User: This site on a cupin domain-containing protein from Peptoniphilus is mostly loop, with greasy side chains and exposed backbone lying between an aspartate and a lysine. How can a nanobody cover the nonpolar surface while satisfying the polar groups?

The target is: MKNLDEGKIIDIKSFLDYKEGEITNLELANNDGLKLIMMAFDKETGLKPHAAPGDTLLLALEGKAKILVGDNEFIISEGEEIVLIMGIIHNVTSQGKFKMLLILEKEN

The starting nanobody is: DVQLVESGGGLVQPGGSLRLSCAASESNFLKGYMAWYRQGPGEQRELVAVIYSSGSIYYADSVKGRFTISRDNAKNMVYLLMSNLRPEDTAVYYCNRGSNSPWGQGTQVTVSS

Predicted starting complex, target first:
């Protein structure tokens, strides 16, 4: 793990700030098997449609976002999760300020 | 299992046009969202365009304004009309929805002067 305080109770989302009109991110781990990234979306920002590069667990840390997964639209809110299988076409559009954690499984 | 067959590729000069076609062994497969991908030499496969079941469309920035994805439900076909082709568009093109769907052999597009 990197970019986090060790050996004490933390609020992980406090380690990444929003930036006006932008999406920011913080890499927490990147090894041969896994990549962990936290992302912060300012209001009215989003990721364009793209294919998941591997099986991905998306955890909403605060706020809400609209997620289009193939033809299916969802609203994900704080405390909720969604699994995106490798190759699935998806996007993410914030509804207000939004933070999420991504756990990416790197194996094909 | 669904089988996907891409066709319509070929050798074309810069600025030229091609229309790619995508057929599936099961007609209902092409009624959901479908995408075109491409893979250049030594490159990873990249998303080019998506057509959703709603009829909404997305294009990658690199092809926006030059490529047109469309669907003909009566013929069970998805198309990619490529215009104003550039050498960097040279790739094998695939249709798929990307997840656990099977991949076809693709169709080679080569843009060369």
């Amino acid at each position: 793990m990197k970019n986090l305080d060790e050996g004490k109770i933390i609020d992980i989302k406090s380690f990444l700030d929003y930036k006006e009109g932008e999406i920011t991110n913080l890499e927490l781990a990147n090894n041969d098997g896994l990549k962990l990234i936290m992302m912060a979306f300012d209001k009215e920002t989003g990721l364009k449609p793209h294919a998941a590069p591997g099986d991905t667990l998306l955890l909403a840390l605060e706020g809400k976002a609209k997620i289009l997964v193939g033809d299916n639209e969802f609203i994900i809110s704080e405390g909720e999760e969604i699994v995106l299988i490798m190759g699935i076409i998806h996007n993410v559009t914030s509804q207000g300020k939004f933070k999420m954690l991504l756990i990416l499984e790197k194996e094909n | 299992d669904v089988q996907l067959v891409e066709s319509g590729g070929g050798l074309v000069q810069p600025g030229g046009s091609l229309r790619l076609s995508c057929a599936a062994s099961e007609s209902n497969f092409l009624k959901g969202y479908m995408a075109w991908y491409r893979q250049g030499p030594g490159e990873q496969r990249e998303l080019v365009a998506v057509i959703y079941s709603s009829g909404s469309i997305y294009y990658a920035d690199s092809v926006k304004g030059r490529f047109t994805i469309s669907r003909d439900n009566a013929k069970n076909m998805v198309y990619l009309l490529m215009s104003n082709l550039r050498p960097e568009d040279t790739a094998v093109y695939y249709c798929n929805r990307g997840s656990n769907s099977p991949w076809g052999q693709g169709t080679q597009v080569t843009v060369s002067s």

Expert: Burying nonpolar surface is generally favourable, but polar groups that lose water need new partners. Here the target presents L68 on a strand, and K48, P49, G70, D71, I85, G87, I88 and I89 in loops. All structures and effects come from computational prediction of the interface, not from measurement. Numbering is sequential along each chain, not by an antibody scheme. Each mutant is compared with the parent, the best design so far.

User: Does Y33A, in the binder's CDR1, favour or disfavour binding?

Expert: It is predicted to disfavour binding strongly. The parent's Y33 rests against target G70, D71 and I89, and its backbone hydrogen-bonds to D71. With alanine, no reliable complex emerges. A methyl group probably covers too little of this surface.

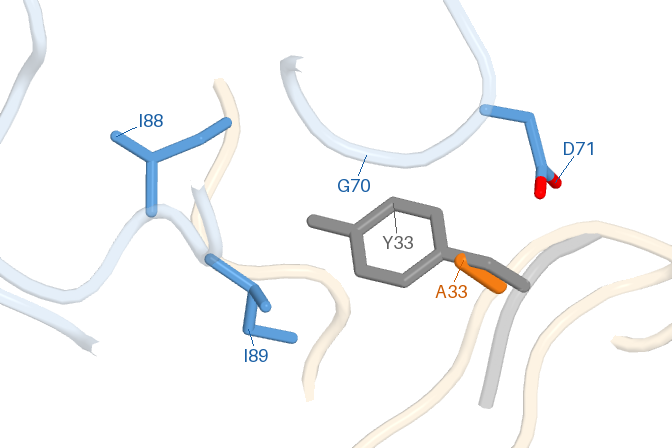
Y33A near target G70, D71, I88 and I89, with the old side chain gray, the new one orange and target residues blue. Each close-up shows one of several predicted models, with close polar atoms joined by dashes; the text counts only contacts that most of the models share.

User: Does Y33V improve binding, or is it a liability?

Expert: Neither; it is predicted to be about neutral. Valine keeps the G70 and D71 packing and the backbone hydrogen bond, but gives up I89. Elsewhere, binder A35 reaches I89 and Y37 hydrogen-bonds to the target's G87 backbone, while binder S99 loses I85. An aromatic ring therefore seems dispensable here. The parent stays.

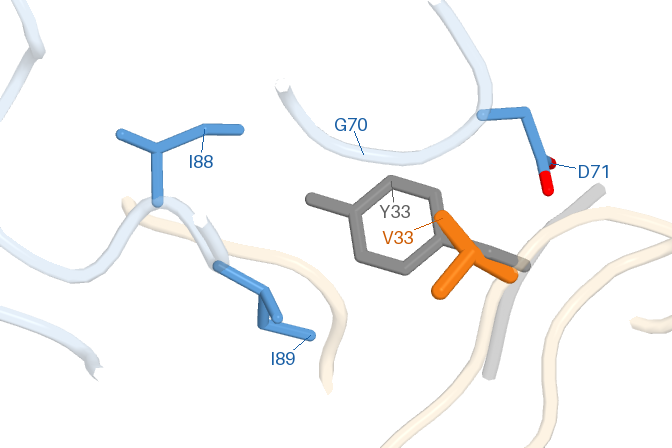
Y33V beside target G70, D71, I88 and I89.

User: What happens when CDR3 carries S99Y/N100S?

Expert: Predicted binding deteriorates sharply. In the parent, S99 sits against target I85 and I88, and N100 only grazes I85. The mutant has no dependable pose. Tyrosine may be too large for serine's space, but the two replacements cannot be separated.

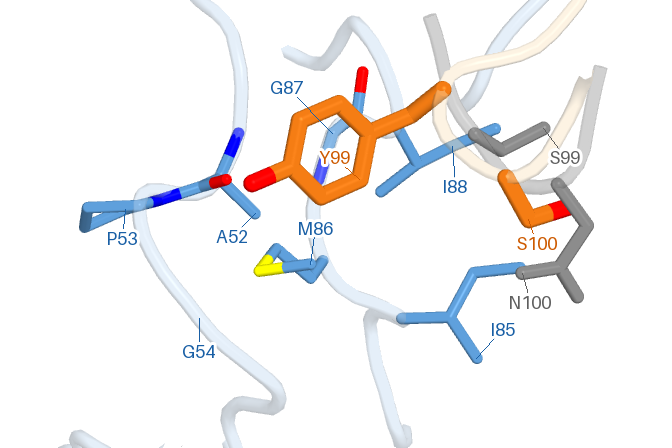
S99Y/N100S overlaid on the parent's pose, near target I85, M86, G87 and I88.

User: Say we put Y58R into CDR2. Gain, loss or no real change?

Expert: A large predicted loss. Y58 lies against target K48 and P49, and with arginine the complex is no longer modelled convincingly. Aromatic rings pair well with proline and with lysine's hydrocarbon stem. Arginine probably forfeits that fit while bringing positive charge close to K48.

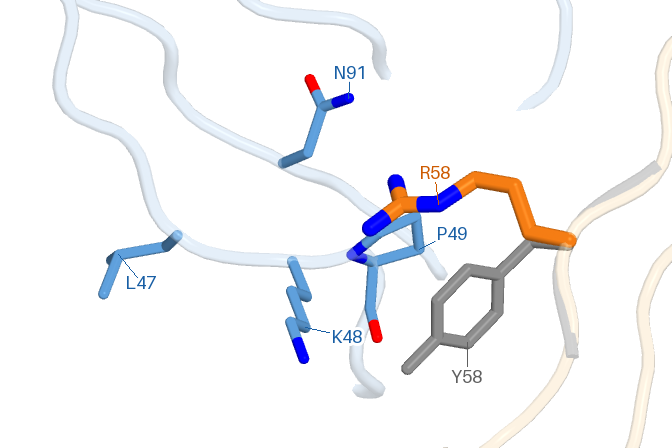
Y58R overlaid on the parent's pose, near target L47, K48, P49 and N91.

User: Comment on whether G32K/I57T, in CDR1 and CDR2, favours or disfavours binding.

Expert: It favours binding in the prediction and becomes the parent. Binder position 32 only brushes target D71 before and after, and position 57 has no consistent target contact either way. Lysine could offer some attraction to the aspartate, but the contacts do not explain the gain, and neither replacement can be credited alone.

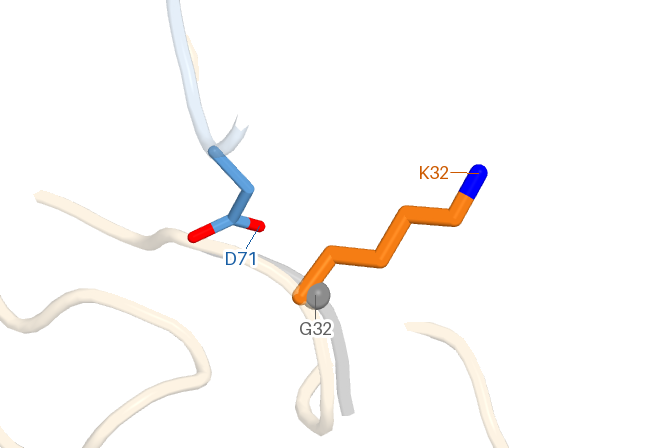
The G32K replacement near target D71.

User: Is Y52G/Y58F, both in CDR2, an improvement or a liability?

Expert: A severe liability, as modelled. The parent's Y52 covers target L68 and G70, while Y58 covers K48 and P49; the mutant finds no credible placement. Glycine removes a whole side chain and loosens the backbone, whereas phenylalanine removes only a hydroxyl. That makes Y52G the likelier cause, though Y58F is not cleared.

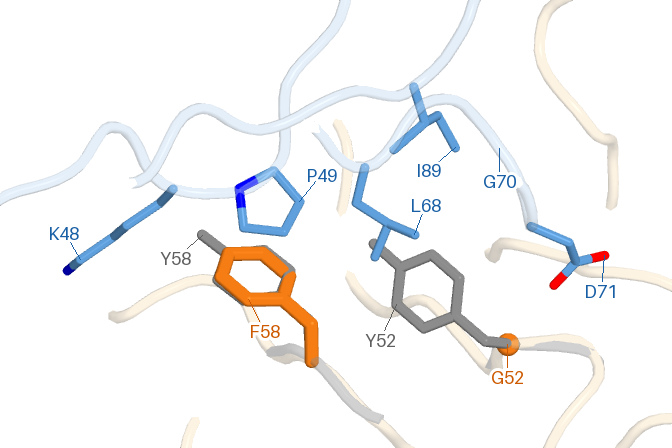
Y52G/Y58F overlaid on the parent's pose, near target K48, P49, L68, G70, D71 and I89.

User: How does binding respond to R97S, at the base of CDR3?

Expert: It is expected to deteriorate, so the parent stays. R97 makes only glancing contact with target G87 and I89, and serine makes none that persists. The pose also shifts, and binder Y33 loses its packing on D71. Arginine may help position the binder despite touching the target so lightly.

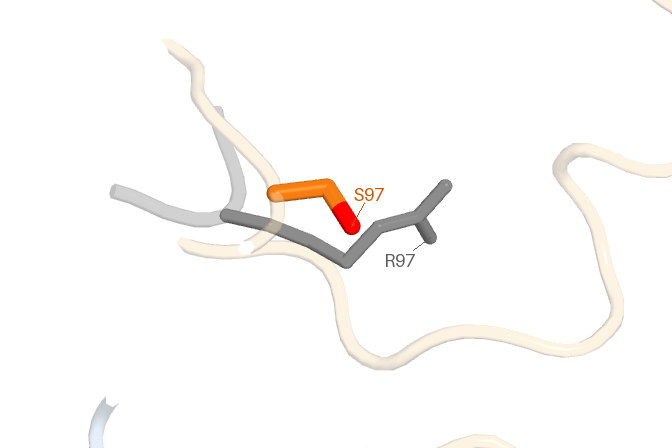
R97S, with no target residue close enough to be drawn.

User: Suppose we engineer in Y33W/R97K. Gain, loss or no real change?

Expert: A large computed loss. Y33's contacts with target G70, D71 and I89, and R97's light touch on G87 and I89, give way to an uncertain pose. Tryptophan may crowd the loop, or lysine may lack arginine's reach and hydrogen bonding despite keeping its charge. Either could be responsible.

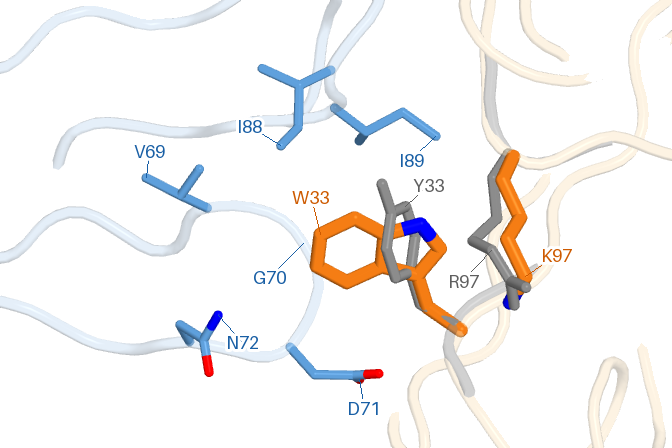
Y33W/R97K overlaid on the parent's pose, near target G70, D71, I88 and I89.

User: Does Y52M favour or disfavour binding?

Expert: It strongly disfavours predicted binding. Tyrosine's packing on target L68 and G70 disappears into a complex that cannot be placed reliably. Methionine is nonpolar and fairly large, so those properties alone seem insufficient. Glycine leaves the target's backbone exposed, which may suit a flat ring better than a flexible chain.

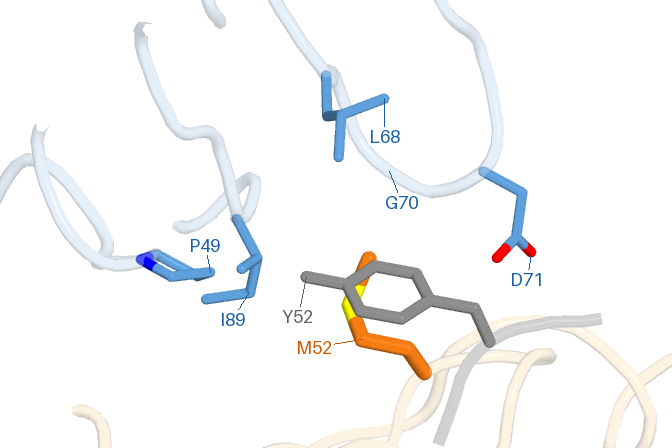
Y52M beside target P49, L68, G70, D71 and I89.

User: Does F29Y/S99A, in CDR1 and CDR3, help binding or hinder it?

Expert: It is predicted to help, and becomes the parent. Binder position 29 has no lasting target contact with either ring. In the outgoing parent, S99 touches target I85 and G87; A99 nestles against I85 and I88 and forms a backbone-to-backbone hydrogen bond with G87. A methyl group plausibly suits the isoleucines better than a hydroxyl, although F29Y may contribute indirectly.

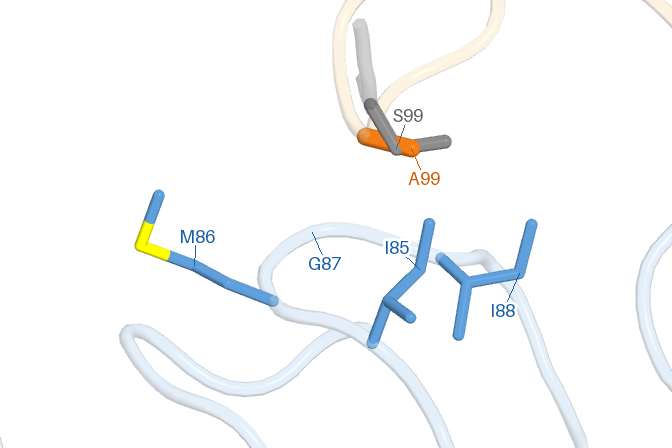
The S99A replacement beside target I85, M86, G87 and I88.

User: What happens to binding with A99N?

Expert: It deteriorates in the model. Asparagine keeps the backbone hydrogen bond to target G87 and packs against G87 and I88, but loses I85. Its polar amide is probably a poorer neighbour for the isoleucines, so the parent keeps alanine.

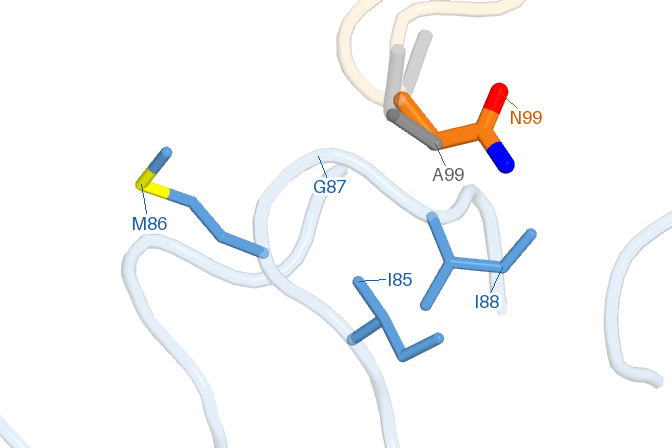
A99N beside target I85, M86, G87 and I88.

User: Say the binder receives Y52H/N100W. Gain, loss or little change?

Expert: A large predicted loss. The parent has Y52 on target L68 and G70, with N100 at the fringe of I85, while the mutant has no trustworthy pose. Histidine is smaller and more polar than tyrosine, and tryptophan adds considerable bulk to CDR3. This pair alone cannot show which matters.

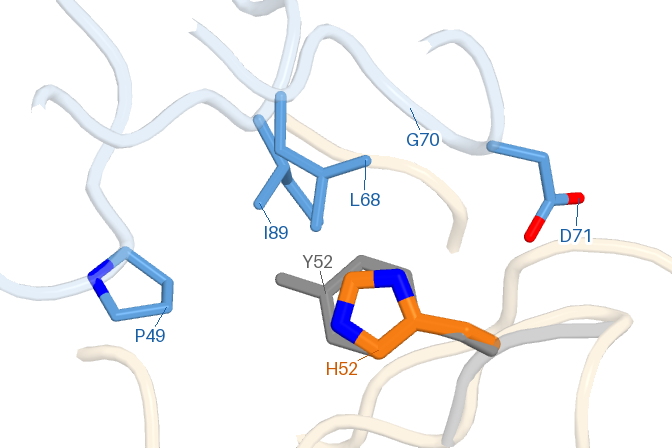
The Y52H replacement overlaid on the parent's pose, near target P49, L68, G70, D71 and I89.

User: Comment on whether Y33L favours or disfavours binding.

Expert: It favours predicted binding and becomes the parent. Leucine keeps the packing on target G70 and the backbone hydrogen bond to D71, while shedding tyrosine's packing on D71 and I89. A shorter contact list does not itself explain the gain. With alanine far worse and valine level in the starting design, a medium-sized nonpolar side chain may simply fit best.

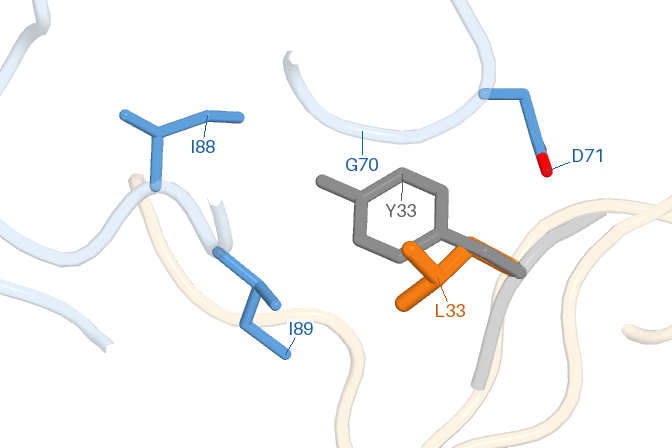
Y33L beside target G70, D71, I88 and I89.

User: Does L33Y/Y52H improve binding, or is it a liability?

Expert: It is a major liability in the prediction. L33's hold on target G70 and D71 and Y52's on L68 and G70 yield to an unreliable pose. This mutant is just the previous parent plus Y52H, so histidine is enough to disrupt that design without N100W. An aromatic ring as such appears insufficient.

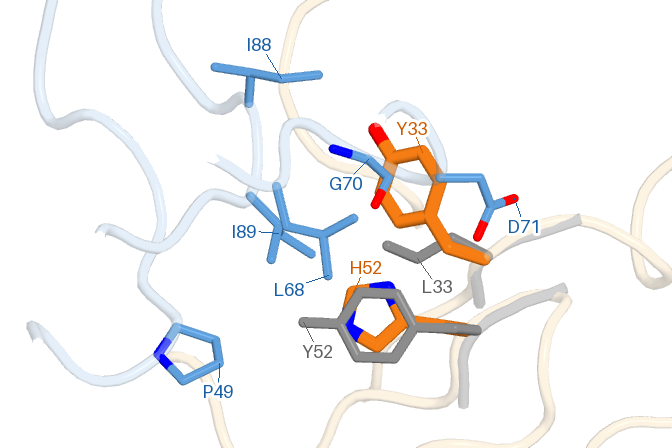
L33Y/Y52H near target P49, L68, G70, D71, I88 and I89.

User: What becomes of binding when the binder carries Y52L?

Expert: Predicted binding falls steeply. Tyrosine's seat on target L68 and G70 is lost, with no convincing alternative pose. Leucine might seem a natural partner for L68, but like methionine it lacks a broad, flat face. Given the histidine result, tyrosine's size and shape probably both matter, and perhaps its hydroxyl too.

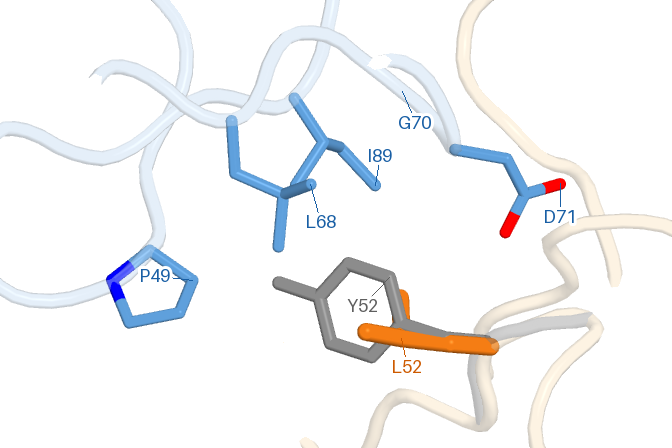
Y52L overlaid on the parent's pose, near target P49, L68, G70, D71 and I89.

User: Say we engineer in A99L. Gain, loss or no real change?

Expert: A predicted loss, so the parent stays. Leucine still touches target I85 and I88, but the backbone hydrogen bond to G87 is gone. Its bulk probably holds the two backbones apart. Asparagine keeps that bond yet loses I85, whereas alanine manages both.

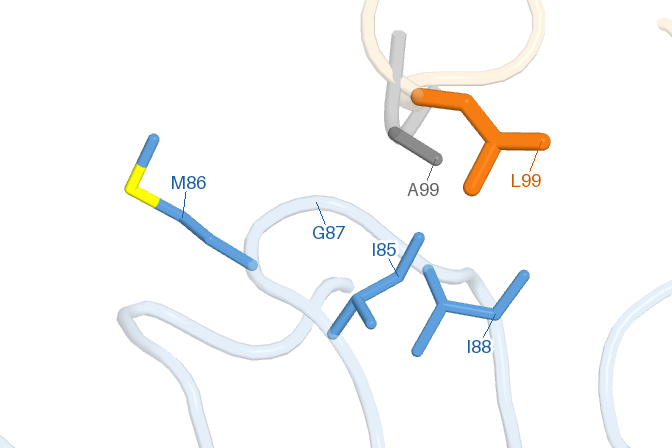
A99L beside target I85, M86, G87 and I88.

User: Which design is best overall?

Expert: The one carrying F29Y/G32K/Y33L/I57T/S99A. It has a confidently modelled interface and is predicted to bind far better than the starting nanobody.

Its sequence is: DVQLVESGGGLVQPGGSLRLSCAASESNYLKKLMAWYRQGPGEQRELVAVIYSSGSTYYADSVKGRFTISRDNAKNMVYLLMSNLRPEDTAVYYCNRGANSPWGQGTQVTVSS

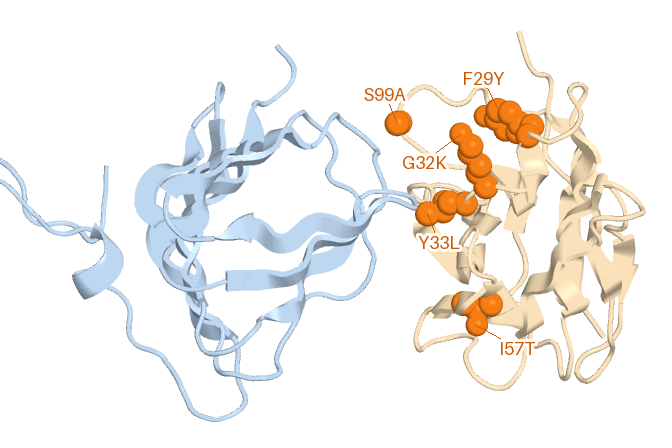
The whole final complex, with the target pale blue, the binder pale orange and side chains that differ from the start as orange spheres.

User: What does this target want from a binder?

Expert: The predictions favour tyrosine at binder position 52, over target L68 and G70, and tyrosine at 58, against K48 and P49. Position 33 does best with leucine, resting on G70 while its backbone bonds to D71. Position 99 does best with alanine, small and nonpolar enough to meet I85 and I88 while its backbone reaches G87.

Around these, binder V50 packs on target I89, S53 hydrogen-bonds to D71 through both backbone and side chain, and framework D61 forms a salt bridge with K48, though no mutant tests them. Y29, K32 and T57 arrive in favourable pairs, so their individual value is unknown.

The predictions argue against methionine, leucine or histidine at 52, arginine at 58, alanine at 33, asparagine or leucine at 99, and shortening R97 to serine. They favour side chains sized to cover the nonpolar patches while letting the binder's backbone reach D71 and G87.